Sequence changes in a minibinder against a bacterial HPr domain-containing protein

The target is an HPr domain-containing protein from bacteria.

Target sequence: MKPLEKELTVNNPNGVHGRVASHLARIAGTYDATVHIVYEKTAIDCTAILDVLSMGLVYGTRLKIRIGGRERKKAMAEVEKLFFRRDDP

Starting binder: MTIKERVELLYEALKDILQEYFNFGDDDIYEFLENMLKKVLSSSDDDDDEISDSEIEKVVEKLVRAFKNFPGGPVNSSIISEIREAFEEALS

Co-folded model of the target and the binder:
Amino acid sequence: MKPLEKELTVNNPNGVHGRVASHLARIAGTYDATVHIVYEKTAIDCTAILDVLSMGLVYGTRLKIRIGGRERKKAMAEVEKLFFRRDDP
Amino acid sequence: MTIKERVELLYEALKDILQEYFNFGDDDIYEFLENMLKKVLSSSDDDDDEISDSEIEKVVEKLVRAFKNFPGGPVNSSIISEIREAFEEALS
Repeated sequence: MKPLEKELTVNNPNGVHGRVASHLARIAGTYDATVHIVYEKTAIDCTAILDVLSMGLVYGTRLKIRIGGRERKKAMAEVEKLFFRRDDP
Repeated sequence: MTIKERVELLYEALKDILQEYFNFGDDDIYEFLENMLKKVLSSSDDDDDEISDSEIEKVVEKLVRAFKNFPGGPVNSSIISEIREAFEEALS
């Protein structure tokens, strides 16, 4: 099963901070899917909130989302919604 | 000590720091601490396993790195010590 990959941009002016990282982890845990952020040659499992926070994903950062698993399309749709937001979730 | 009991200790000690420096919502703090603790404890399947000082330090280092990446108040050695003490009490 081939994973989905998509390049996204952080649109929240405050970056991927606590509220955003928590929401991303909920998405990653809700679906039968494995969600990774790929940034600067590092791949981080999005269920690990502290690891996501430690990446320093500020406003305007371009990154890749890689999602594998049966529900990869549903998970990707939710991740896209989250990264397109300009306000806190 | 259960994961839930450990999370409550961390919450009481770290709530204000996490809100100030990471912009967590109130409901998010408990979830974050539980998430982090489960990751630290995943090398043992159950409860009262030994958490070494080096494992505690790794979590503290990740938190300090995360602080430096976000606009918040300055992170000084007093705050770092407070975080370390909270983890030592909750994990040892």

Every structure and every statement about binding below comes from computation, not from laboratory measurement.

The first variant carries three replacements in the binder: F22Y in helix 1, F24Q in the loop after it, and K62Y in helix 3. It is predicted to bind far more weakly than the template, here the starting binder. In the template, Phe22 and Phe24 both lie against the target's Leu53, while Lys62 pairs its charge with the target's Asp51. The new model settles on no definite placement, so it has no contacts to compare. Polar glutamine is probably a poor substitute for Phe24 beside leucine, though the three changes cannot be separated.

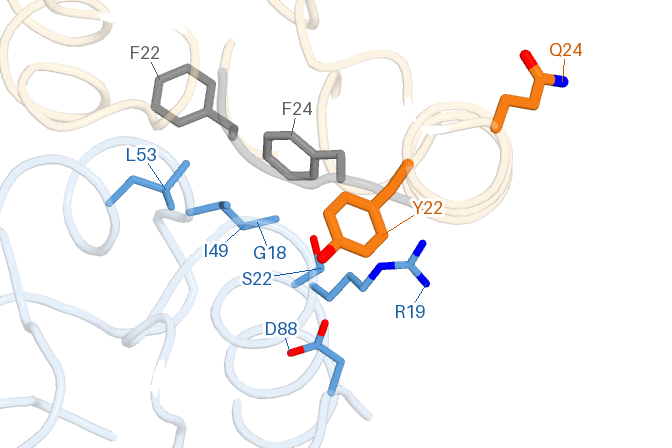
Close-up of F22Y and F24Q laid onto the earlier design's pose, with the old side chains gray, the new ones orange, and target residues including Gly18, Ile49 and Leu53 blue. Each close-up shows one of several predicted models, with close polar atoms joined by dashes; some don't hold up in repeat predictions, and the text doesn't count them.

Next come K62H in helix 3 and F70S in the loop that follows it. This variant ranks about level with the template, which stays as it was. His62 gives up the salt bridge but still touches the target's Leu50 and Asp51, and it gains a hydrogen bond to Ser54. Ser70 loses the contacts Phe70 had with the target's Val16, His17 and Leu53. The gain at 62 may offset the loss at 70.

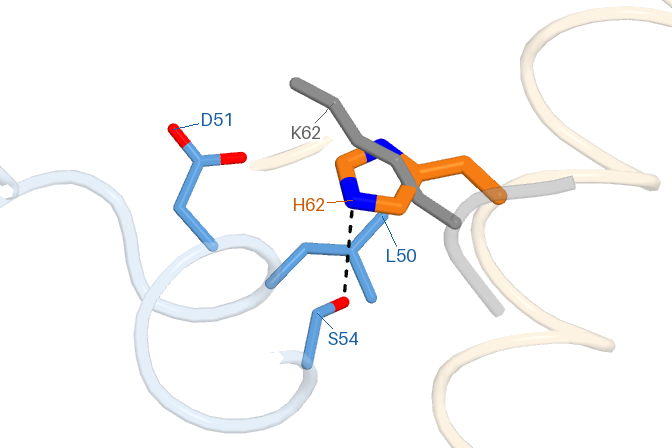
Close-up of K62H beside the target's Leu50, Asp51 and Ser54.

The next variant combines D28A and K39S, both in helix 2, with F70N. Its modelled interaction is much weaker, and the template is kept. Asp28 had formed a salt bridge with the target's Arg26, and Lys39 a hydrogen bond to Thr47. No reliable pose emerges to show what replaces them. Alanine has no charge to offer Arg26, which is a likely part of the problem.

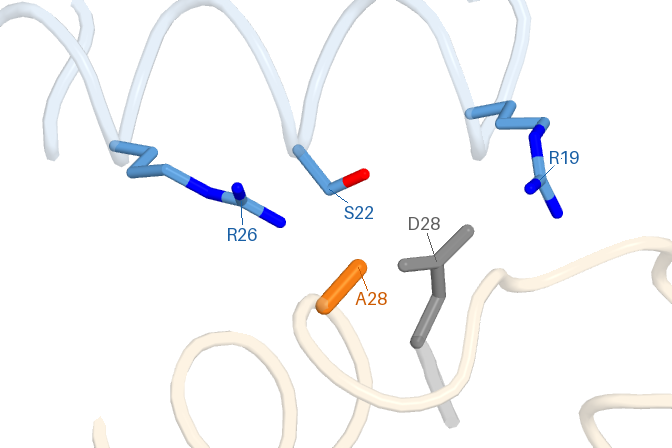
Close-up of D28A near the target's Arg19, Ser22 and Arg26.

N23D, K62V and F70H are then made together, two in loops and one in helix 3. The modelled interface deteriorates severely, so none is carried forward. Asn23 had touched the target's His17 and hydrogen-bonded to Asp88. Aspartate at 23 would bring a negative charge towards Asp88, and that repulsion may contribute, but the binder's new position is too uncertain to read.

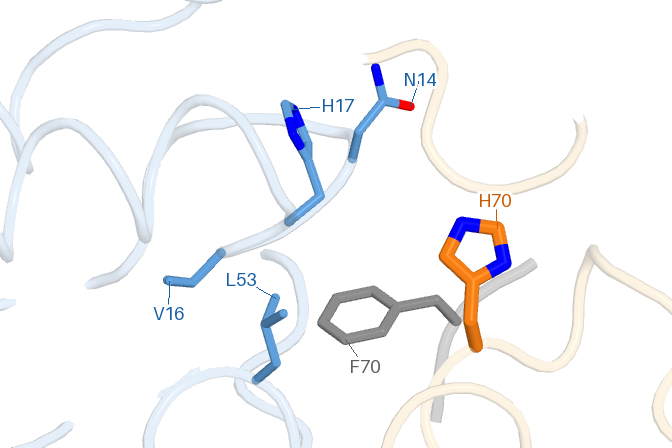
Close-up of F70H laid onto the earlier design's pose, near the target's Asn14, Val16, His17 and Leu53.

Two loop positions change in the following variant, N23H and F70L. It ranks better than the template, and both replacements are carried forward. His23 keeps its contact with the target's His17, loses the hydrogen bond to Asp88, and gains one between its backbone and that of Arg19. Leu70 touches only His17, fewer residues than Phe70 did, while the binder's Pro71 now reaches the target's Asn14. The extra backbone bond may help, but the contacts do not show which replacement matters more.

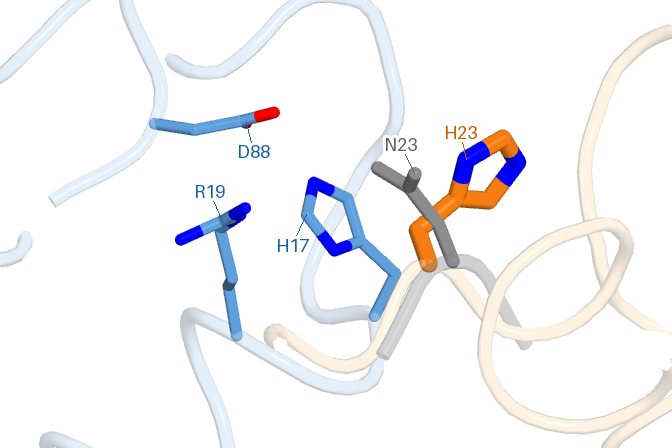
Close-up of N23H with the target's His17, Arg19 and Asp88.

F24Q returns, this time with K62E. The variant is predicted to bind far more weakly, and the template stands. Phe24 had been resting on the target's Gly18, Ile49 and Leu53, and Lys62 had been paired with Asp51. The model again gives no dependable placement. Glutamate would set a negative charge near a negative aspartate, a plausible source of trouble.

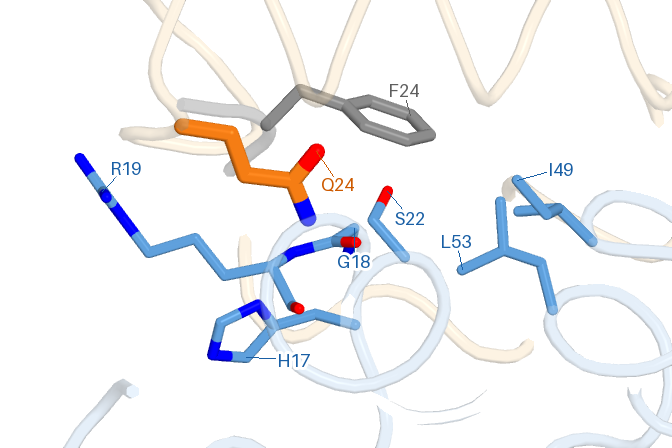
Close-up of F24Q laid onto the earlier design's pose, around the target's Gly18, Ile49 and Leu53.

The next set is G25A in the loop, N35Q in helix 2 and A66G in helix 3. The modelled interaction gets stronger, and all three replacements join the template. Ala25 makes firmer contact with the target's Arg19 than glycine did. Gln35 keeps the side-chain hydrogen bonds to the backbone of Thr47 and Ile49, and its longer side chain also touches Ala48. Gly66 makes only slight contact where Ala66 had rested on Leu53. Elsewhere, the binder's Lys39 gains a salt bridge with the target's Asp51. The added reach of glutamine may contribute, but the gain belongs to the set.

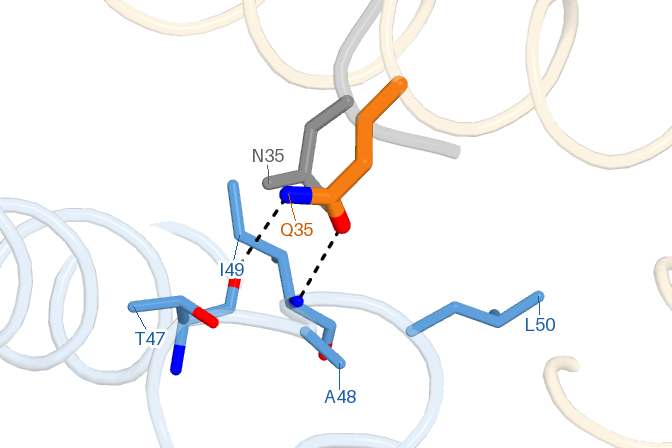
Close-up of N35Q beside the target's Thr47, Ala48, Ile49 and Leu50.

F24I, K62E and R65S form the next variant. It ranks far worse, and the template does not change. Ile24 still meets the target's Gly18 but no longer reaches Ile49 or Leu53. Glu62 keeps its contacts with Leu50 and Ser54, yet now sits close to Asp51, a residue of the same charge. Position 65 has only marginal contact before and after. Charge repulsion at 62 is a reasonable suspect, alongside the smaller side chain at 24.

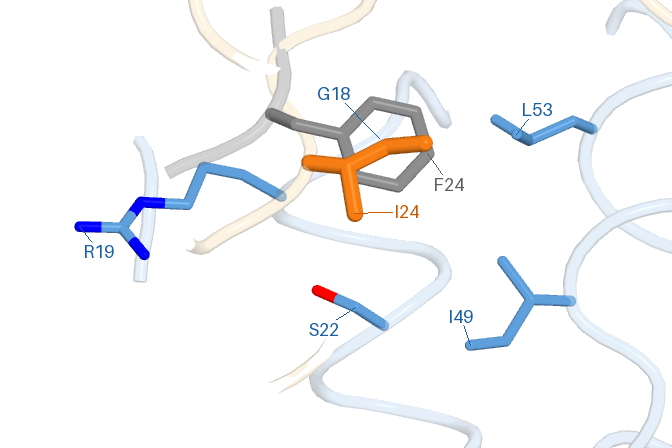
Close-up of F24I with the target's Gly18, Arg19, Ile49 and Leu53.

H23N, which restores the original residue at that position, is paired with M36I in helix 2. The modelled interface improves, and both replacements are kept. Asn23 holds the same contacts as His23: the target's His17, and a backbone-to-backbone hydrogen bond with Arg19. Ile36 stays against Leu50, as Met36 did. The listed contacts therefore do not explain the gain.

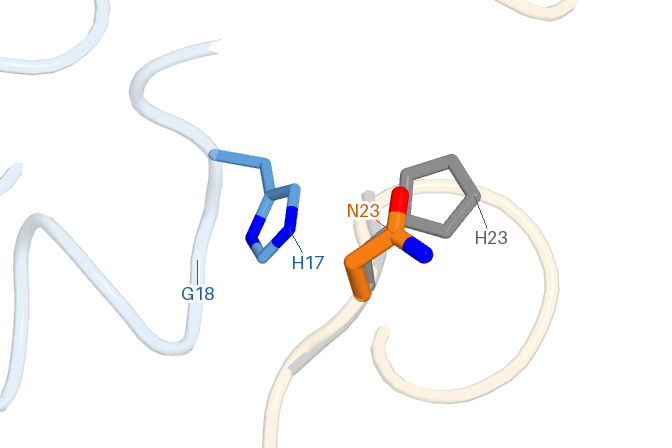
Close-up of H23N near the target's His17 and Gly18.

F32Y in helix 2 and K62L in helix 3 are tried next. The modelled interaction weakens greatly, and the template is retained. Phe32 had rested on the target's Ile49, Leu50 and Leu53. No trustworthy pose follows, so the fate of those contacts is unknown. Leucine cannot replace lysine's charge opposite Asp51, and tyrosine adds a polar group to a greasy setting; either could hurt.

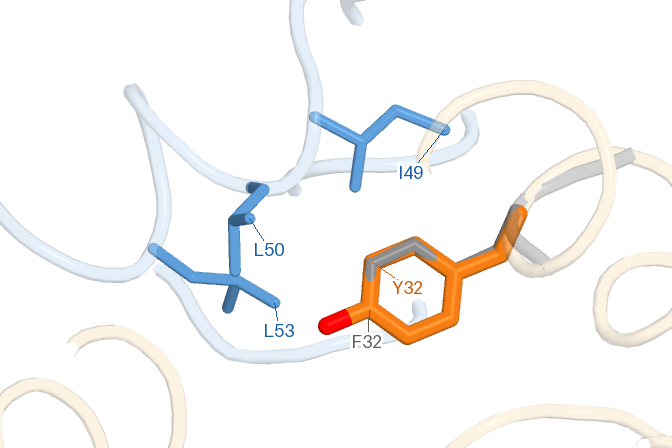
Close-up of F32Y with the target's Ile49, Leu50 and Leu53.

The next variant has F22H, F32V and P71T. It is predicted to bind much more weakly, so all three are dropped. His22 keeps the backbone hydrogen bond with the target's Gly18 and even touches Leu53. Val32, however, reaches only Ile49, and Thr71 loses Asn14. The binder's unchanged Phe67 also leaves His17 and Leu53. Valine's smaller size probably accounts for the reduced contact at 32.

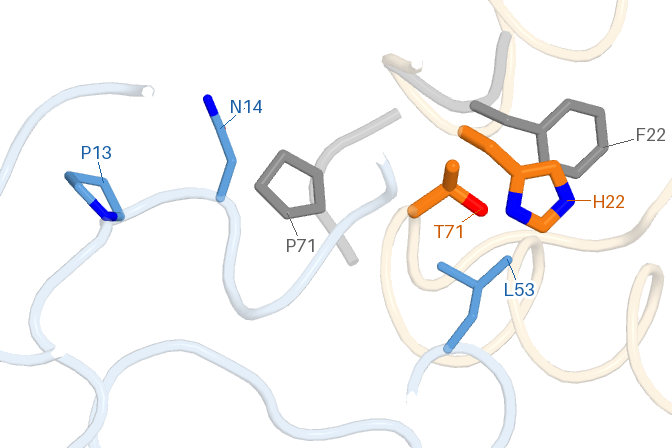
Close-up of F22H and P71T with the target's Pro13, Asn14 and Leu53.

Q35N, G66D and F67W now change helix 2 once and helix 3 twice. The modelled interface becomes far worse, and the template holds. Gln35 had been bonding to the backbone of the target's Thr47 and Ile49, and Phe67 had been touching His17 and Leu53. With no settled pose, the contacts cannot divide the blame. Tryptophan's bulk may be hard to fit at 67.

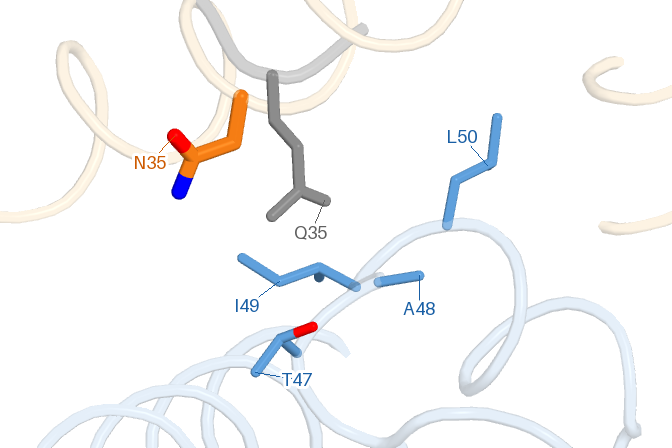
Close-up of Q35N laid onto the earlier design's pose, beside the target's Thr47, Ala48, Ile49 and Leu50.

F24Y and F32I are combined in the next variant. It ranks far below the template and is set aside. Both phenylalanines had touched the target's Ile49 and Leu53, with Phe24 also on Gly18 and Phe32 also on Leu50. The model cannot place the altered binder with confidence. Tyrosine keeps the aromatic ring but adds a polar hydroxyl, which may suit these greasy neighbours less well.

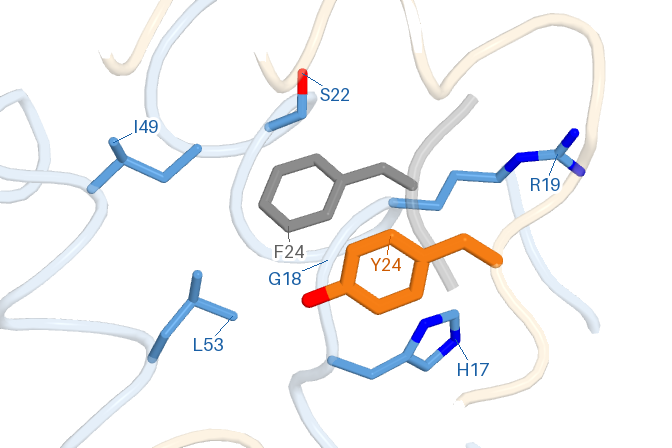
Close-up of F24Y around the target's Gly18, Ile49 and Leu53.

R65I in helix 3 is joined by L70M in the loop. The modelled interaction is much weaker, and neither replacement is adopted. Arg65 had used its side chain to hydrogen-bond to the backbone of the target's Ser54; Ile65, which cannot do so, merely touches that residue. Met70 keeps His17 but loses Val58, and the binder's Phe67 drops its contacts. The missing hydrogen bond is one likely cost.

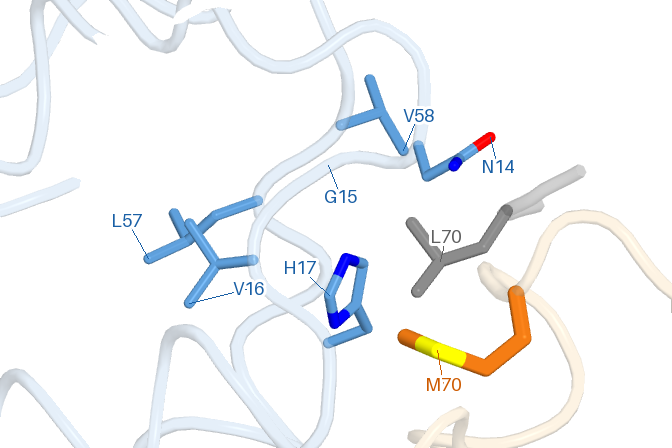
Close-up of L70M with the target's Val16, His17 and Val58.

N23L and L63D come next. The variant is predicted to bind far more weakly, and the template survives. Leu23 keeps the contacts of Asn23 and adds the target's Asn14. Asp63 still touches Leu50, but the binder's Lys62 loses both Leu50 and its salt bridge with Asp51, while Arg65 loses its bond to Ser54. A charged aspartate against leucine is an unfavourable match and may be part of the cause.

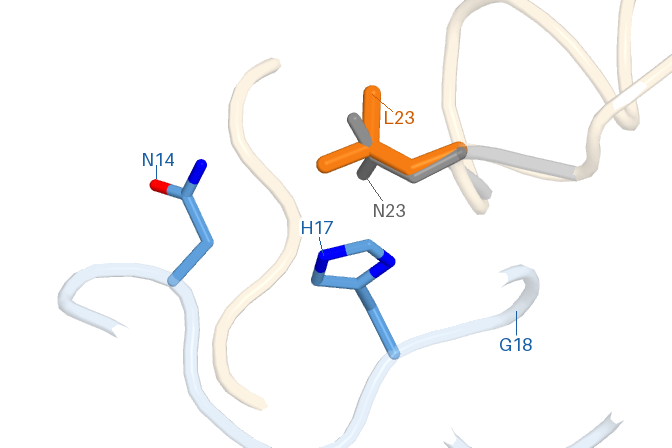
Close-up of N23L with the target's Asn14, His17 and Gly18.

F22A, F32V and K62W follow, one in each helix. The modelled interface deteriorates sharply, and nothing is carried forward. Ala22 keeps its backbone bond to the target's Gly18. Val32 again touches Ile49 alone, and Trp62 keeps Leu50 but loses Ser54 and the salt bridge with Asp51. Phe67 also loses its contacts. Tryptophan's lack of charge explains the missing salt bridge, though not necessarily the whole decline.

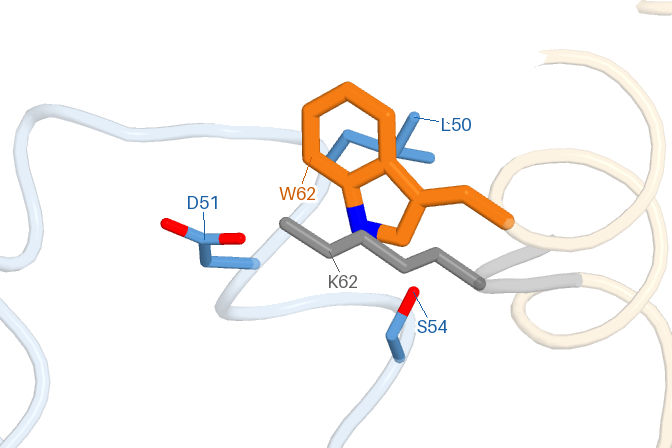
Close-up of K62W beside the target's Leu50, Asp51 and Ser54.

F24L and R65L make up the next variant. Its ranking is far worse, leaving the template in place. Leu24 touches the target's Gly18 but not Ile49 or Leu53, much as isoleucine did. Leu65 rests on Ser54 without the hydrogen bond arginine made to its backbone. Leucine's smaller, non-aromatic side chain may fill the space at 24 less well.

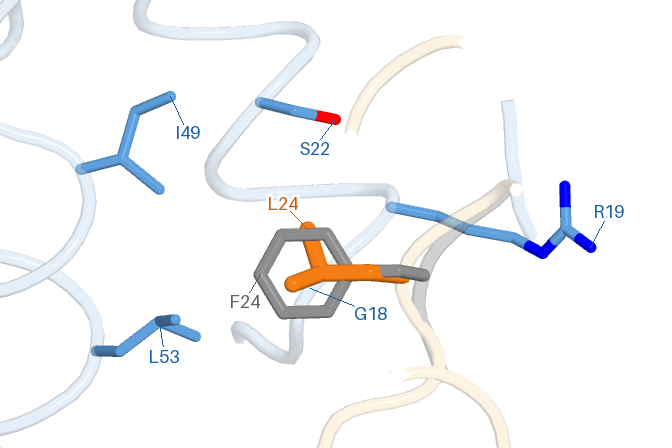
Close-up of F24L with the target's Gly18, Ile49 and Leu53.

N23S, K62R and F67I are the next three replacements. The modelled interaction is much weaker, and the template remains. Ser23 keeps His17 but loses the backbone bond with the target's Arg19. Arg62 preserves both the salt bridge with Asp51 and the contact with Leu50, though not the one with Ser54. Ile67 makes no lasting contact, where Phe67 had met His17 and Leu53. Losing the aromatic ring at 67 may matter, since the charge at 62 is intact.

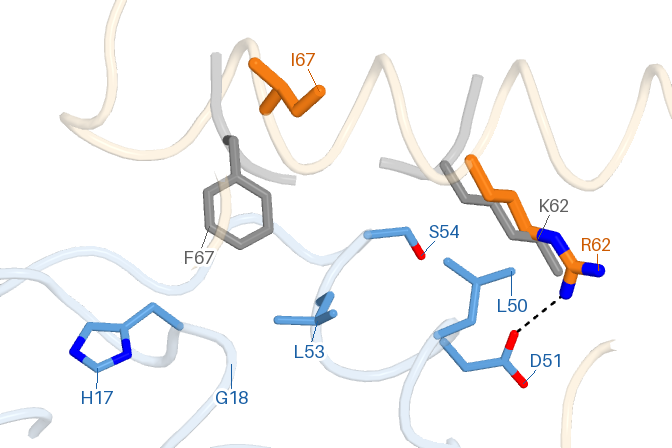
Close-up of K62R and F67I with the target's His17, Asp51, Leu53 and Ser54.

The best design is therefore the template that has stood since H23N and M36I were added. It differs from the starting binder by G25A, N35Q, M36I, A66G and F70L, with Asn23 back to its original identity, and it is predicted to bind far more tightly than the start.

Final design: MTIKERVELLYEALKDILQEYFNFADDDIYEFLEQILKKVLSSSDDDDDEISDSEIEKVVEKLVRGFKNLPGGPVNSSIISEIREAFEEALS

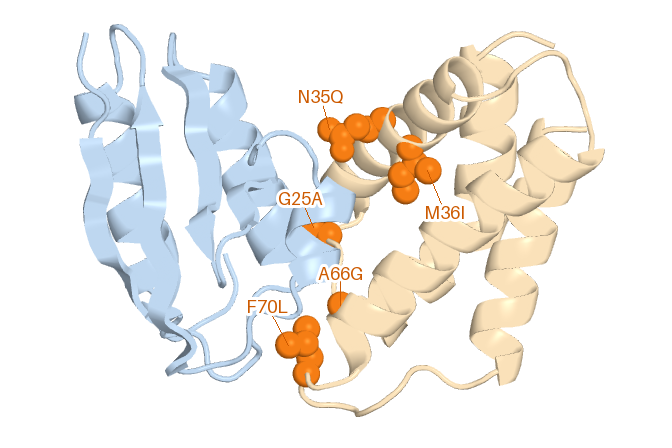
The whole final complex, with the target pale blue, the binder pale orange, and the side chains that differ from the start shown as orange spheres.

What the predictions favor is a greasy, largely aromatic centre framed by well-placed polar groups. Phenylalanine at binder positions 24 and 32 covers the target's Ile49 and Leu53, with Gly18 and Leu50 alongside. Every substitute tried at either position, whether polar, smaller or tyrosine, sits in a much weaker variant, though always with other changes. Phe67, against His17 and Leu53, follows the same pattern with tryptophan and isoleucine. Phe22 is less clear: its backbone bond to Gly18 survives replacement, yet no variant altering it does well.

Around that centre, position 62 favors a positive charge facing Asp51. Histidine is the only substitute that holds level; glutamate is best avoided, and arginine's poor showing came with two other changes. Asp28 suits Arg26, Gln35 bonds to the backbone of Thr47 and Ile49, and Arg65 does the same at Ser54. Leu63 and Ile36 supply greasy contact with Leu50. Position 23 accepts asparagine or histidine, both able to sit by His17 with a backbone bond to Arg19. At 70, leucine is favored over the phenylalanine it replaced. Because no replacement was tested alone, these are preferences to check one at a time, not settled rules.